# Recognizing a strand-and-loop surface on ADP-ribose pyrophosphatase

This site on ADP-ribose pyrophosphatase presents a mixed chemical problem. Its strands and loops offer backbone groups that need hydrogen-bond partners, while its hydrophobic side chains lie among charged ones. A binder must cover the former kind of side chain without stranding the latter away from water.

Target sequence: MRRSPSLAVDIIILIGNKLVLIKRENEPFKDCFAIPGGFVEYGETVETAAIREAKEETGLDVKNLSFFRVYSDPDRDPRGHTISIVFNGEGKGIPKAGDDARELYLFDLDKIPDNLAFDHNKIIQDFFEKYKVG

Starting minibinder, 88 residues: YEEEVEVEDEDVDEEALERAEDLLEDLEESLDEEQLENTTIRIVKRTDPNGEVQPELVIRNGGDTTVIRIDPDDDPTFVVRPPRRRRR

Predicted complex (target, then binder):
């Protein structure tokens, strides 16, 4: 059997001009903010996983889901080699934190925190650079 | 001659109120027509233990209530679920 990396999705969710982040309760990166996301489950597409994880973690539906980029640095996740497929989309509905007791935060786009988990700071900066049209 | 007294909301941070109103608009735009019929979003004033009046959003939908507070620190964030007290 071949050894393979884990597969995750992360979803850059915007409600208007506000970015949705969660605050991690557990190590690694306890008390850091993170882009909502999670592991892809057997039998689902990455798009289905993105919509499911967004709903589970934020209570939001996601409209206009769009593939953004793959982040595959073998060291990005200290728990083990994890590839993240990153999407972006519009958050719809009323935000609610999941039963996991994580708090949900909305940030103005000029106030994004520095203490982000994993490679999420790079992901967010890459996203804003791509959509900054001169 | 009491238009300034309309500002008896003067114990409320005007910048915080404006941010709350901006968030309210964003949330309403995120709702479809059916959701709007079943959701109310109100900005209310809450007096904290120090006696300061802060705005917050109270959202009612299908019997659920969600409160979104404006962070009182210099970091202008919105916290969707106030910290849970240790109760069982």
């Amino acid at each position: 059997m071949r050894r393979s990396p884990s597969l995750a999705v992360d979803i850059i969710i915007l409600i208007g001009n506000k970015l949705v982040l969660i605050k991690r309760e557990n190590e690694p990166f306890k008390d850091c903010f993170a882009i909502p996301g999670g592991f892809v489950e057997y039998g689902e597409t990455v798009e289905t996983a993105a919509i499911r994880e967004a709903k589970e973690e934020t209570g939001l539906d996601v409209k206009n889901l769009s593939f953004f980029r793959v982040y595959s640095d073998p060291d990005r996740d200290p728990r083990g080699h994890t590839i993240s497929i990153v999407f972006n989309g519009e958050g719809k509905g009323i935000p609610k934190a999941g039963d996991d007791a994580r708090e949900l935060y909305l940030f103005d786009l000029d106030k994004i925190p520095d203490n982000l988990a994993f490679d999420h700071n790079k992901i967010i900066q890459d996203f804003f650079e791509k959509y900054k049209v001169g | 001659y009491e238009e300034e007294v309309e500002v008896e909301d003067e114990d409320v941070d005007e910048e915080a109120l404006e941010r709350a109103e901006d968030l309210l608009e964003d949330l309403e735009e995120s709702l479809d027509e059916e959701q709007l019929e079943n959701t109310t979003i109100r900005i209310v004033k809450r007096t904290d233990p120090n006696g300061e009046v802060q705005p917050e959003l109270v959202i009612r939908n299908g019997g659920d209530t969600t409160v979104i507070r404006i962070d009182p620190d210099d970091d202008p964030t919105f916290v969707v679920r106030p910290p849970r007290r240790r109760r069982r």

The binder lays its first helix across the target's Ile15, Lys18 and Pro95, and pairs its fourth strand with the target strand bearing Leu104 and Leu106. All structures and binding changes here are computed, and none has been confirmed by measurement. Each variant is compared with the template, the best design up to that point.

## V79F

V79F is predicted to be neutral. The binder's Val79, in the fourth strand, rests against the target's Tyr105. Phenylalanine keeps that contact and also reaches Glu103, but the extra surface brings no evident gain, and the template keeps valine.

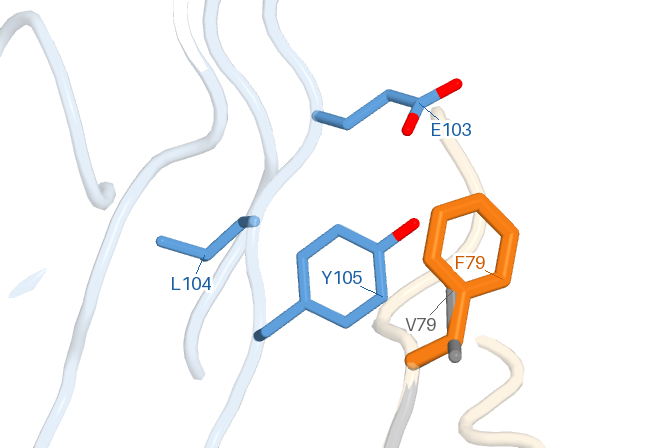
V79F beside the target's Glu103, Leu104 and Tyr105, with the old side chain gray, the new one orange and target residues blue. Each close-up shows one of several predicted models, with close polar atoms joined by dashes; the discussion ignores those that don't recur across predictions.

## L27F+E29D

With L27F+E29D, predicted binding is reduced. In the binder's helix, Phe27 retains leucine's contacts with the target's Ile15 and Pro95 and adds Leu106, while Asp29 gives up a marginal contact with Lys92. The salt bridge from binder Asp22 to target Lys18 disappears. The ring may unseat the helix, although the two edits cannot be separated here.

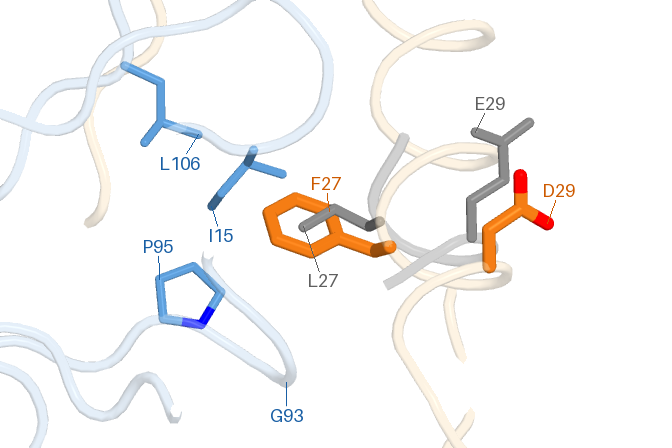
L27F+E29D with the target's Ile15, Gly93, Pro95 and Leu106.

## L31F

L31F leaves predicted binding unchanged. In the loop after the binder's helix, either side chain covers the target's Gly93 and Ile94. Binder Asn61 also comes against Ile94, but the larger ring offers no net advantage and is not retained.

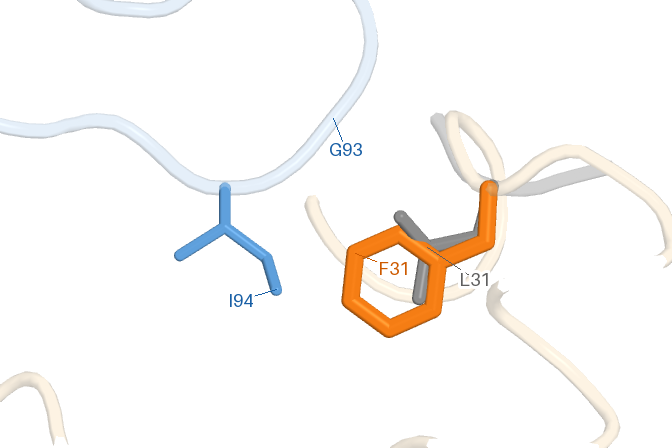
L31F against the target's Gly93 and Ile94.

## R81H

R81H is predicted to be harmless. Arg81, just beyond the binder's fourth strand, only grazes the target's Ala97 and Glu103, and histidine makes no lasting contact. There seems to be little to lose here, and arginine stays.

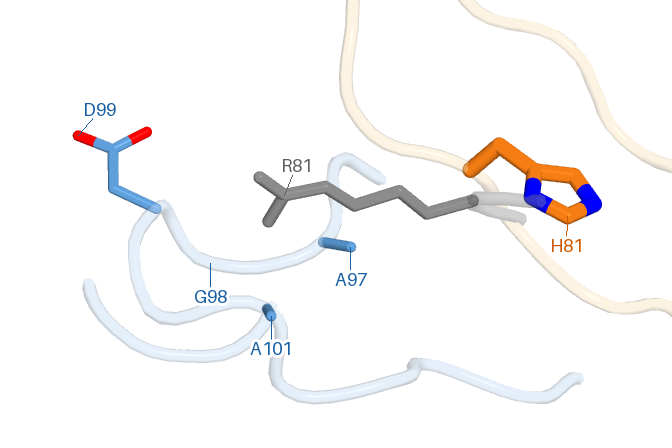
R81H near the target's Ala97, Gly98, Asp99 and Ala101.

## F78Y

F78Y is predicted to strengthen binding. The binder's Phe78 lies against the target's Lys18 and Leu106 and forms a backbone hydrogen bond with Leu106. Tyrosine preserves all of this and adds a hydrogen bond to the target's Asp108. Its hydroxyl probably suits a spot where hydrophobic surface meets a carboxylate, though nearby loop contacts also rearrange. This variant becomes the template.

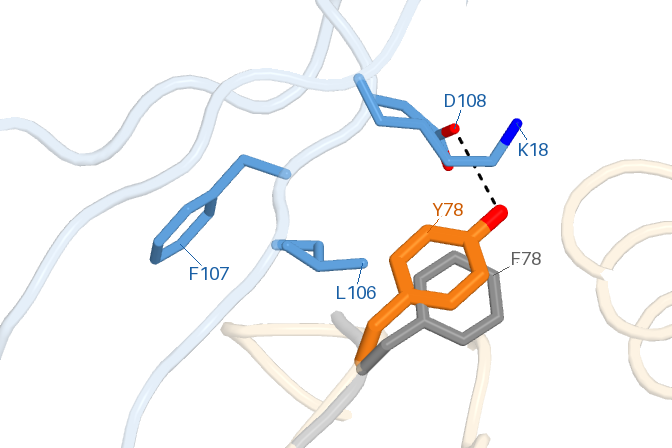
F78Y among the target's Lys18, Leu106, Phe107 and Asp108.

## D26N+I68T

D26N+I68T is predicted to be strongly deleterious. The helix residue Asp26 touches the target's Ile15 and Gly16 and forms a salt bridge with Lys18, whereas uncharged asparagine merely skims that region. In the binder's third strand, Thr68 loses isoleucine's faint contact with target Pro95, and binder Leu23 also parts from target Leu106. The missing salt bridge is a plausible cause, but neither edit is tested alone.

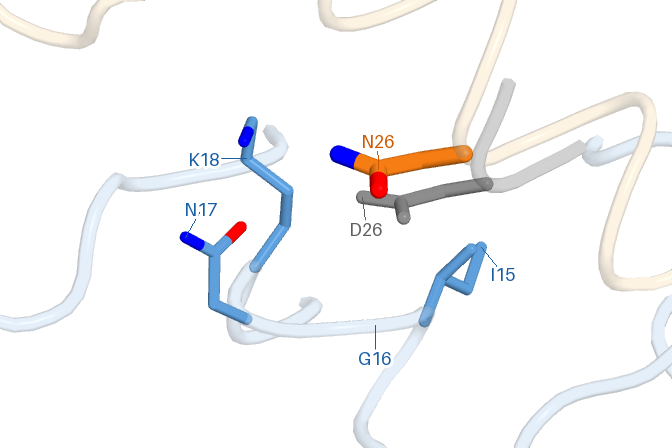
D26N beside the target's Ile15, Gly16, Asn17 and Lys18.

## V80M

V80M is predicted to weaken binding. The binder's Val80 fits against the target's Pro95 and Leu104 and pairs with the Leu104 backbone. Methionine holds none of these contacts. Hydrophobicity alone is apparently insufficient: a short, branched side chain may both fit the space and favor the strand conformation.

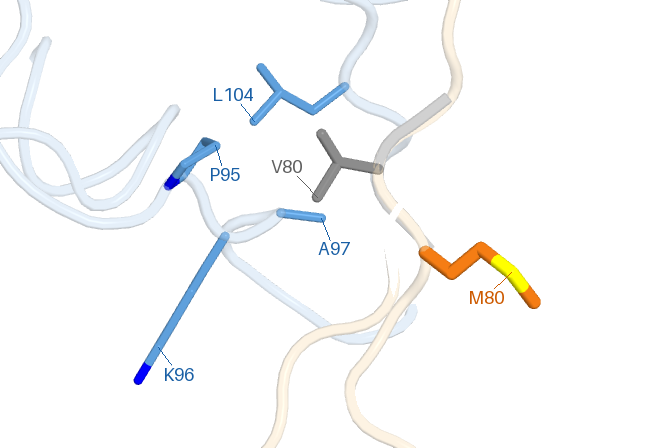
V80M with the target's Pro95, Lys96, Ala97 and Leu104.

## T66I

Predicted binding is unchanged by T66I. Thr66, in the binder's third strand, touches the target's Ile94, and isoleucine extends the contact to Lys96. Other contacts come and go without net benefit, so the template keeps threonine.

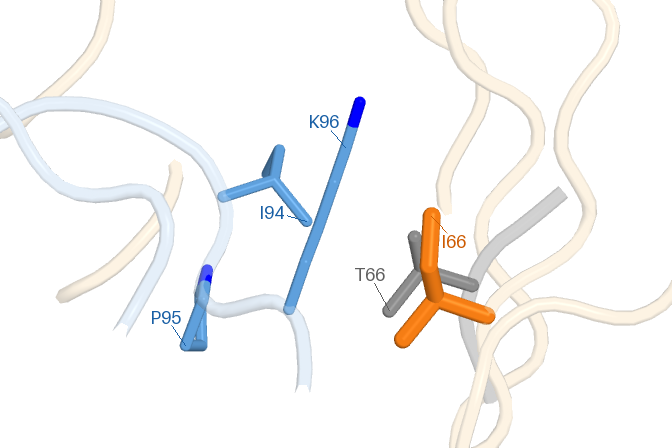
T66I beside the target's Ile94, Pro95 and Lys96.

## L23K

L23K is predicted to diminish binding severely. Leu23 projects from the binder's helix onto the target's Lys18 and Leu106. With lysine there, no reliable bound arrangement emerges, so new contacts cannot be described. A positive charge placed between a leucine and another lysine would likely be both poorly solvated and repelled.

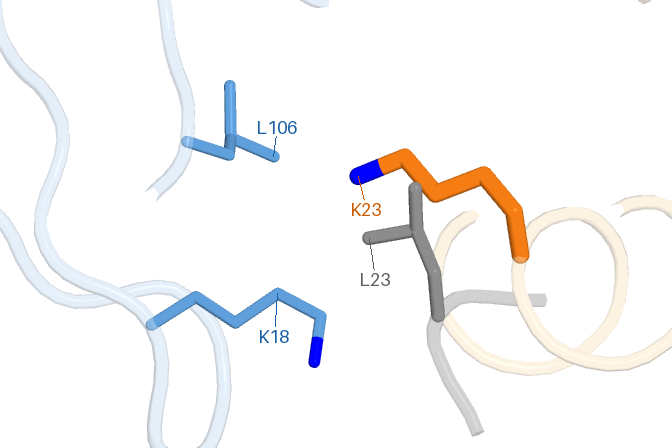
L23K with the target's Lys18 and Leu106.

## E29Q

E29Q is predicted to be neutral and is not carried forward. Glutamate and glutamine at this helix position both just brush the target's Lys92, suggesting that the negative charge contributes little.

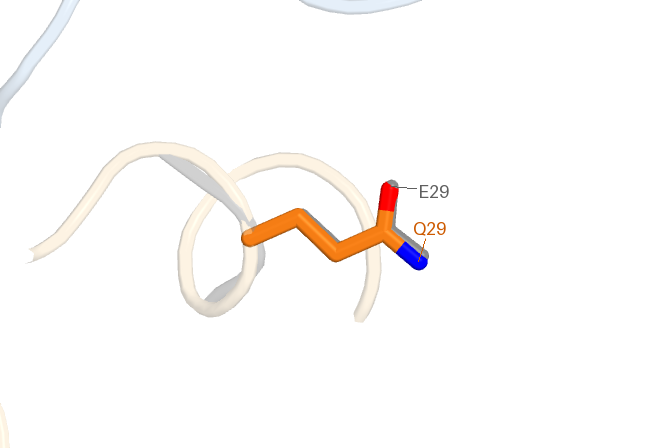
E29Q, with no target residue close enough to draw.

## S30A+T77A

With S30A+T77A, predicted binding is improved. Like serine, Ala30 in the binder's helix touches the target's Lys92 and bonds to the Gly93 backbone, doing so through its own backbone. In the loop before the fourth strand, Thr77 only grazes the target's Leu106 and Lys111, whereas Ala77 settles against Phe107. Binder Asp26 gains a hydrogen bond to the backbone of target Asn17, and binder Asn61 meets target Ile94.

Smaller side chains may permit closer seating, and alanine favors helices, but the credit belongs to the pair. Both edits join Tyr78 in the template.

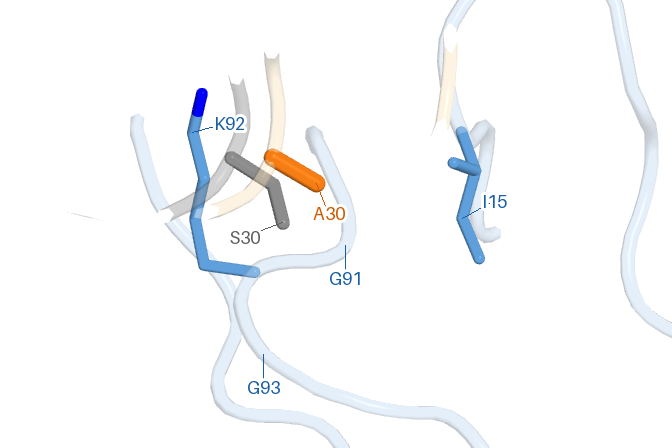
S30A with the target's Ile15, Gly91, Lys92 and Gly93.

## V79P

V79P is predicted to be very harmful. The binder loses valine's contacts with the target's Glu103 and Tyr105 and moves to a different position. Proline lacks an amide hydrogen and restricts the backbone, so it probably distorts the strand between the binder's paired residues, Tyr78 and Val80.

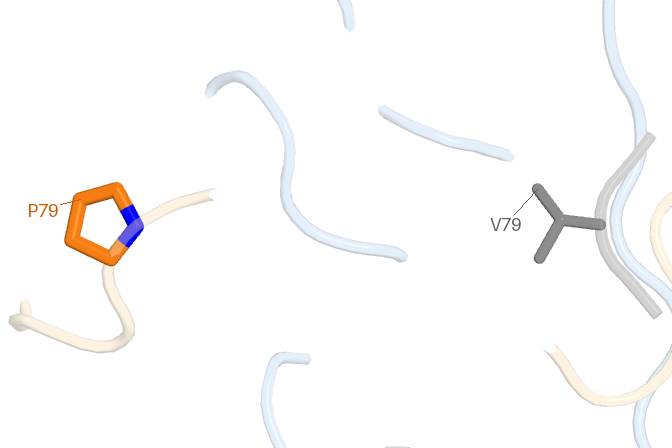
V79P, with the old binder laid onto the new pose and no target residue close enough to draw.

## G62E

G62E is predicted to be harmless. Neither glycine nor glutamate in this binder loop engages the target. Some contacts elsewhere lapse, including the bond from binder Asp26 to target Asn17, without apparent cost. Glycine remains.

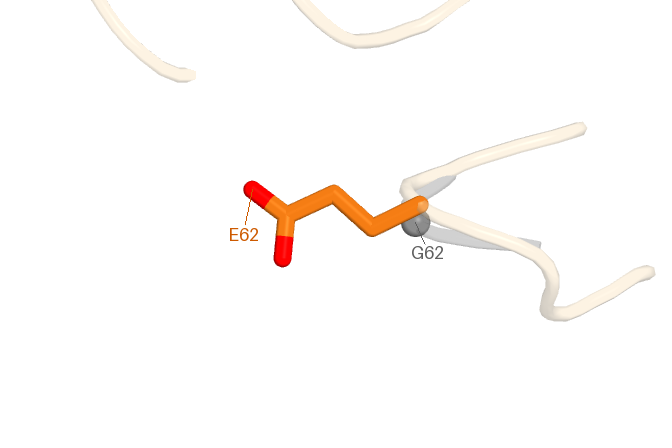
G62E, with no target residue within drawing range.

## V80Y

V80Y reduces predicted binding. In this template, Val80 contacts the target's Pro95, Leu104 and Leu106. Tyrosine loses these contacts and the backbone bond to Leu104. The binder is displaced, with its Ala77 now bonding to the backbone of target Leu106. Together with the methionine result, this suggests too little room for a larger side chain.

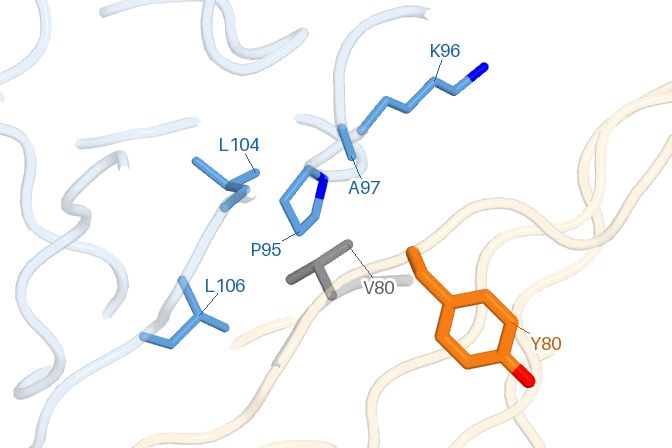
V80Y with the target's Pro95, Lys96, Ala97, Leu104 and Leu106.

## V79D

V79D is predicted to be neutral and is not retained. Aspartate keeps valine's contact with the target's Tyr105 but not with Glu103. Since both an aromatic ring and a carboxylate are tolerated, the penalty for proline most likely arises in the backbone.

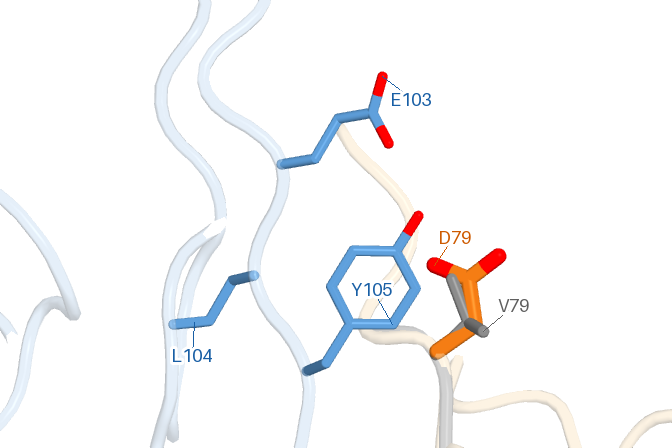
V79D beside the target's Glu103, Leu104 and Tyr105.

## E29D+D71L

E29D+D71L leaves predicted binding, and the template, unchanged. Binder residue 29 still only skims the target's Lys92, and loop residue 71 stays clear of the target as either aspartate or leucine. Tolerance of Asp29 here points toward Phe27 as the earlier liability, although the backgrounds differ.

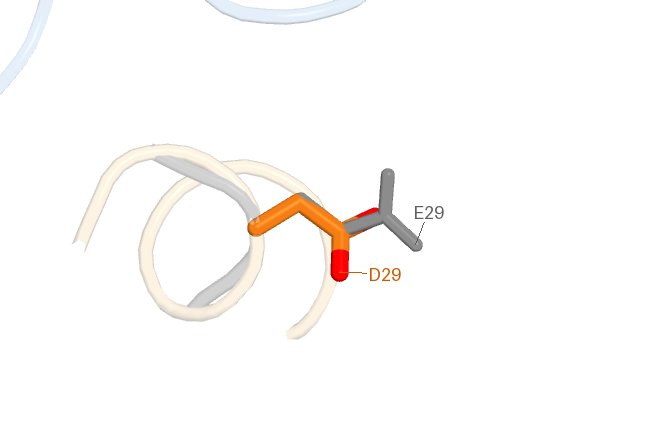
E29D, with no target residue near enough to show.

## N61L

N61L is predicted to be deleterious. Asn61, in the binder's second strand, rests against the target's Ile94. Leucine, though more hydrophobic, hardly reaches it, while binder Leu31 regains contact with that residue. These small changes do not fully explain the loss, and asparagine may help shape the adjoining turn.

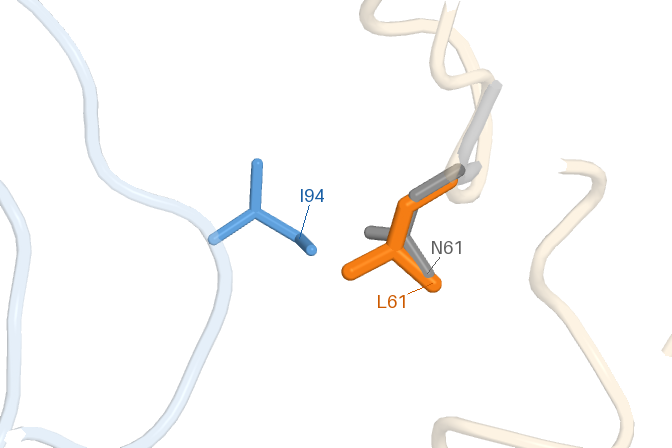
N61L near the target's Ile94.

## Y78F

Y78F is predicted to weaken binding. Phenylalanine keeps the contacts with the target's Lys18 and Leu106, including the backbone pairing, but loses the hydrogen bond to Asp108. This reversal supports the inference that the hydroxyl itself matters.

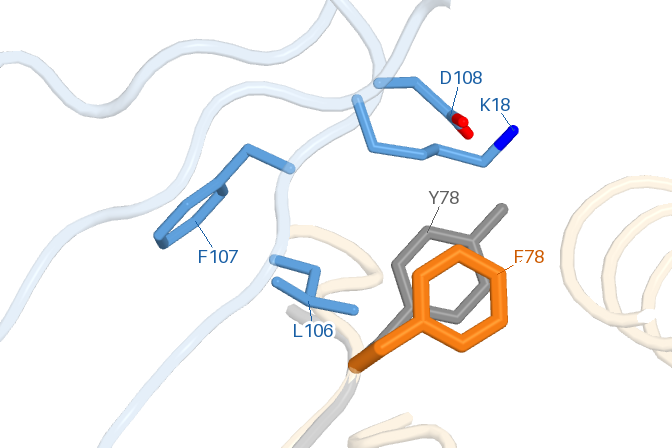
Y78F among the target's Lys18, Leu106, Phe107 and Asp108.

## E52R+V79P

E52R+V79P is predicted to diminish binding greatly. Residue 52, in the binder's second strand, is away from the target with either charge. Pro79 trades the target's Glu103 and Tyr105 for Lys96, Ala97 and Leu104 as the binder slips, and binder Tyr78 loses its backbone bond to target Leu106. Proline alone incurs a large penalty, so it probably accounts for this one.

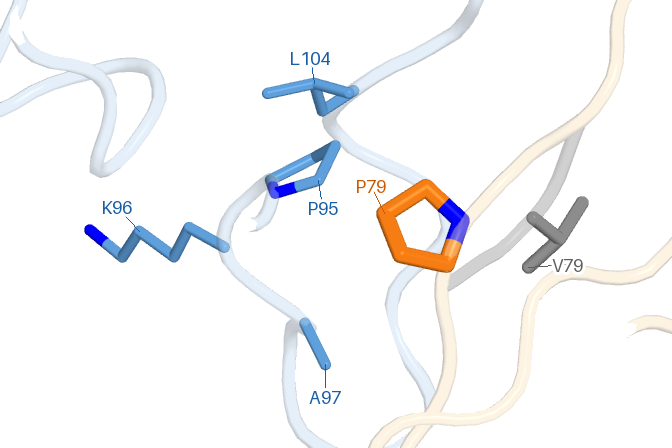
V79P, with the old binder laid onto the new pose, beside the target's Pro95, Lys96, Ala97 and Leu104.

## What this target wants from a binder

The best design carries S30A+T77A+F78Y. Its interface is modelled with confidence, and its predicted binding is much improved over the start.

Final sequence: YEEEVEVEDEDVDEEALERAEDLLEDLEEALDEEQLENTTIRIVKRTDPNGEVQPELVIRNGGDTTVIRIDPDDDPAYVVRPPRRRRR

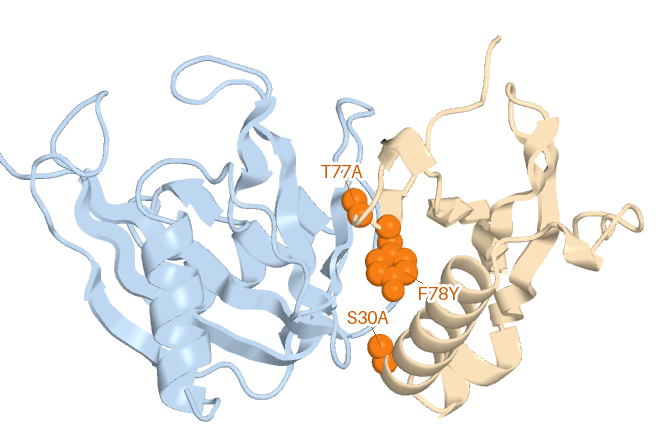
The final complex, with the target pale blue, the binder pale orange and side chains that differ from the start as orange spheres.

The predictions favor an undistorted binder strand whose residues 78 and 80 pair with the target's Leu106 and Leu104. Position 78 prefers tyrosine, which combines a ring for Lys18 and Leu106 with a hydroxyl for Asp108. Position 80 prefers compact valine to methionine or tyrosine. Between them, position 79 accepts very different side chains, but not proline.

On the binder's helix, the predictions favor hydrophobic leucine at 23 and disfavor lysine there. Paired edits suggest, less firmly, keeping Asp26 for the target's Lys18 and leucine at 27 for Ile15 and Pro95. Alanines at binder positions 30 and 77 are favored together, and asparagine is preferred to leucine at 61. Added hydrophobic bulk at 31, 66 or 79 and changes at the peripheral positions 29, 62, 71 and 81 bring no predicted gain.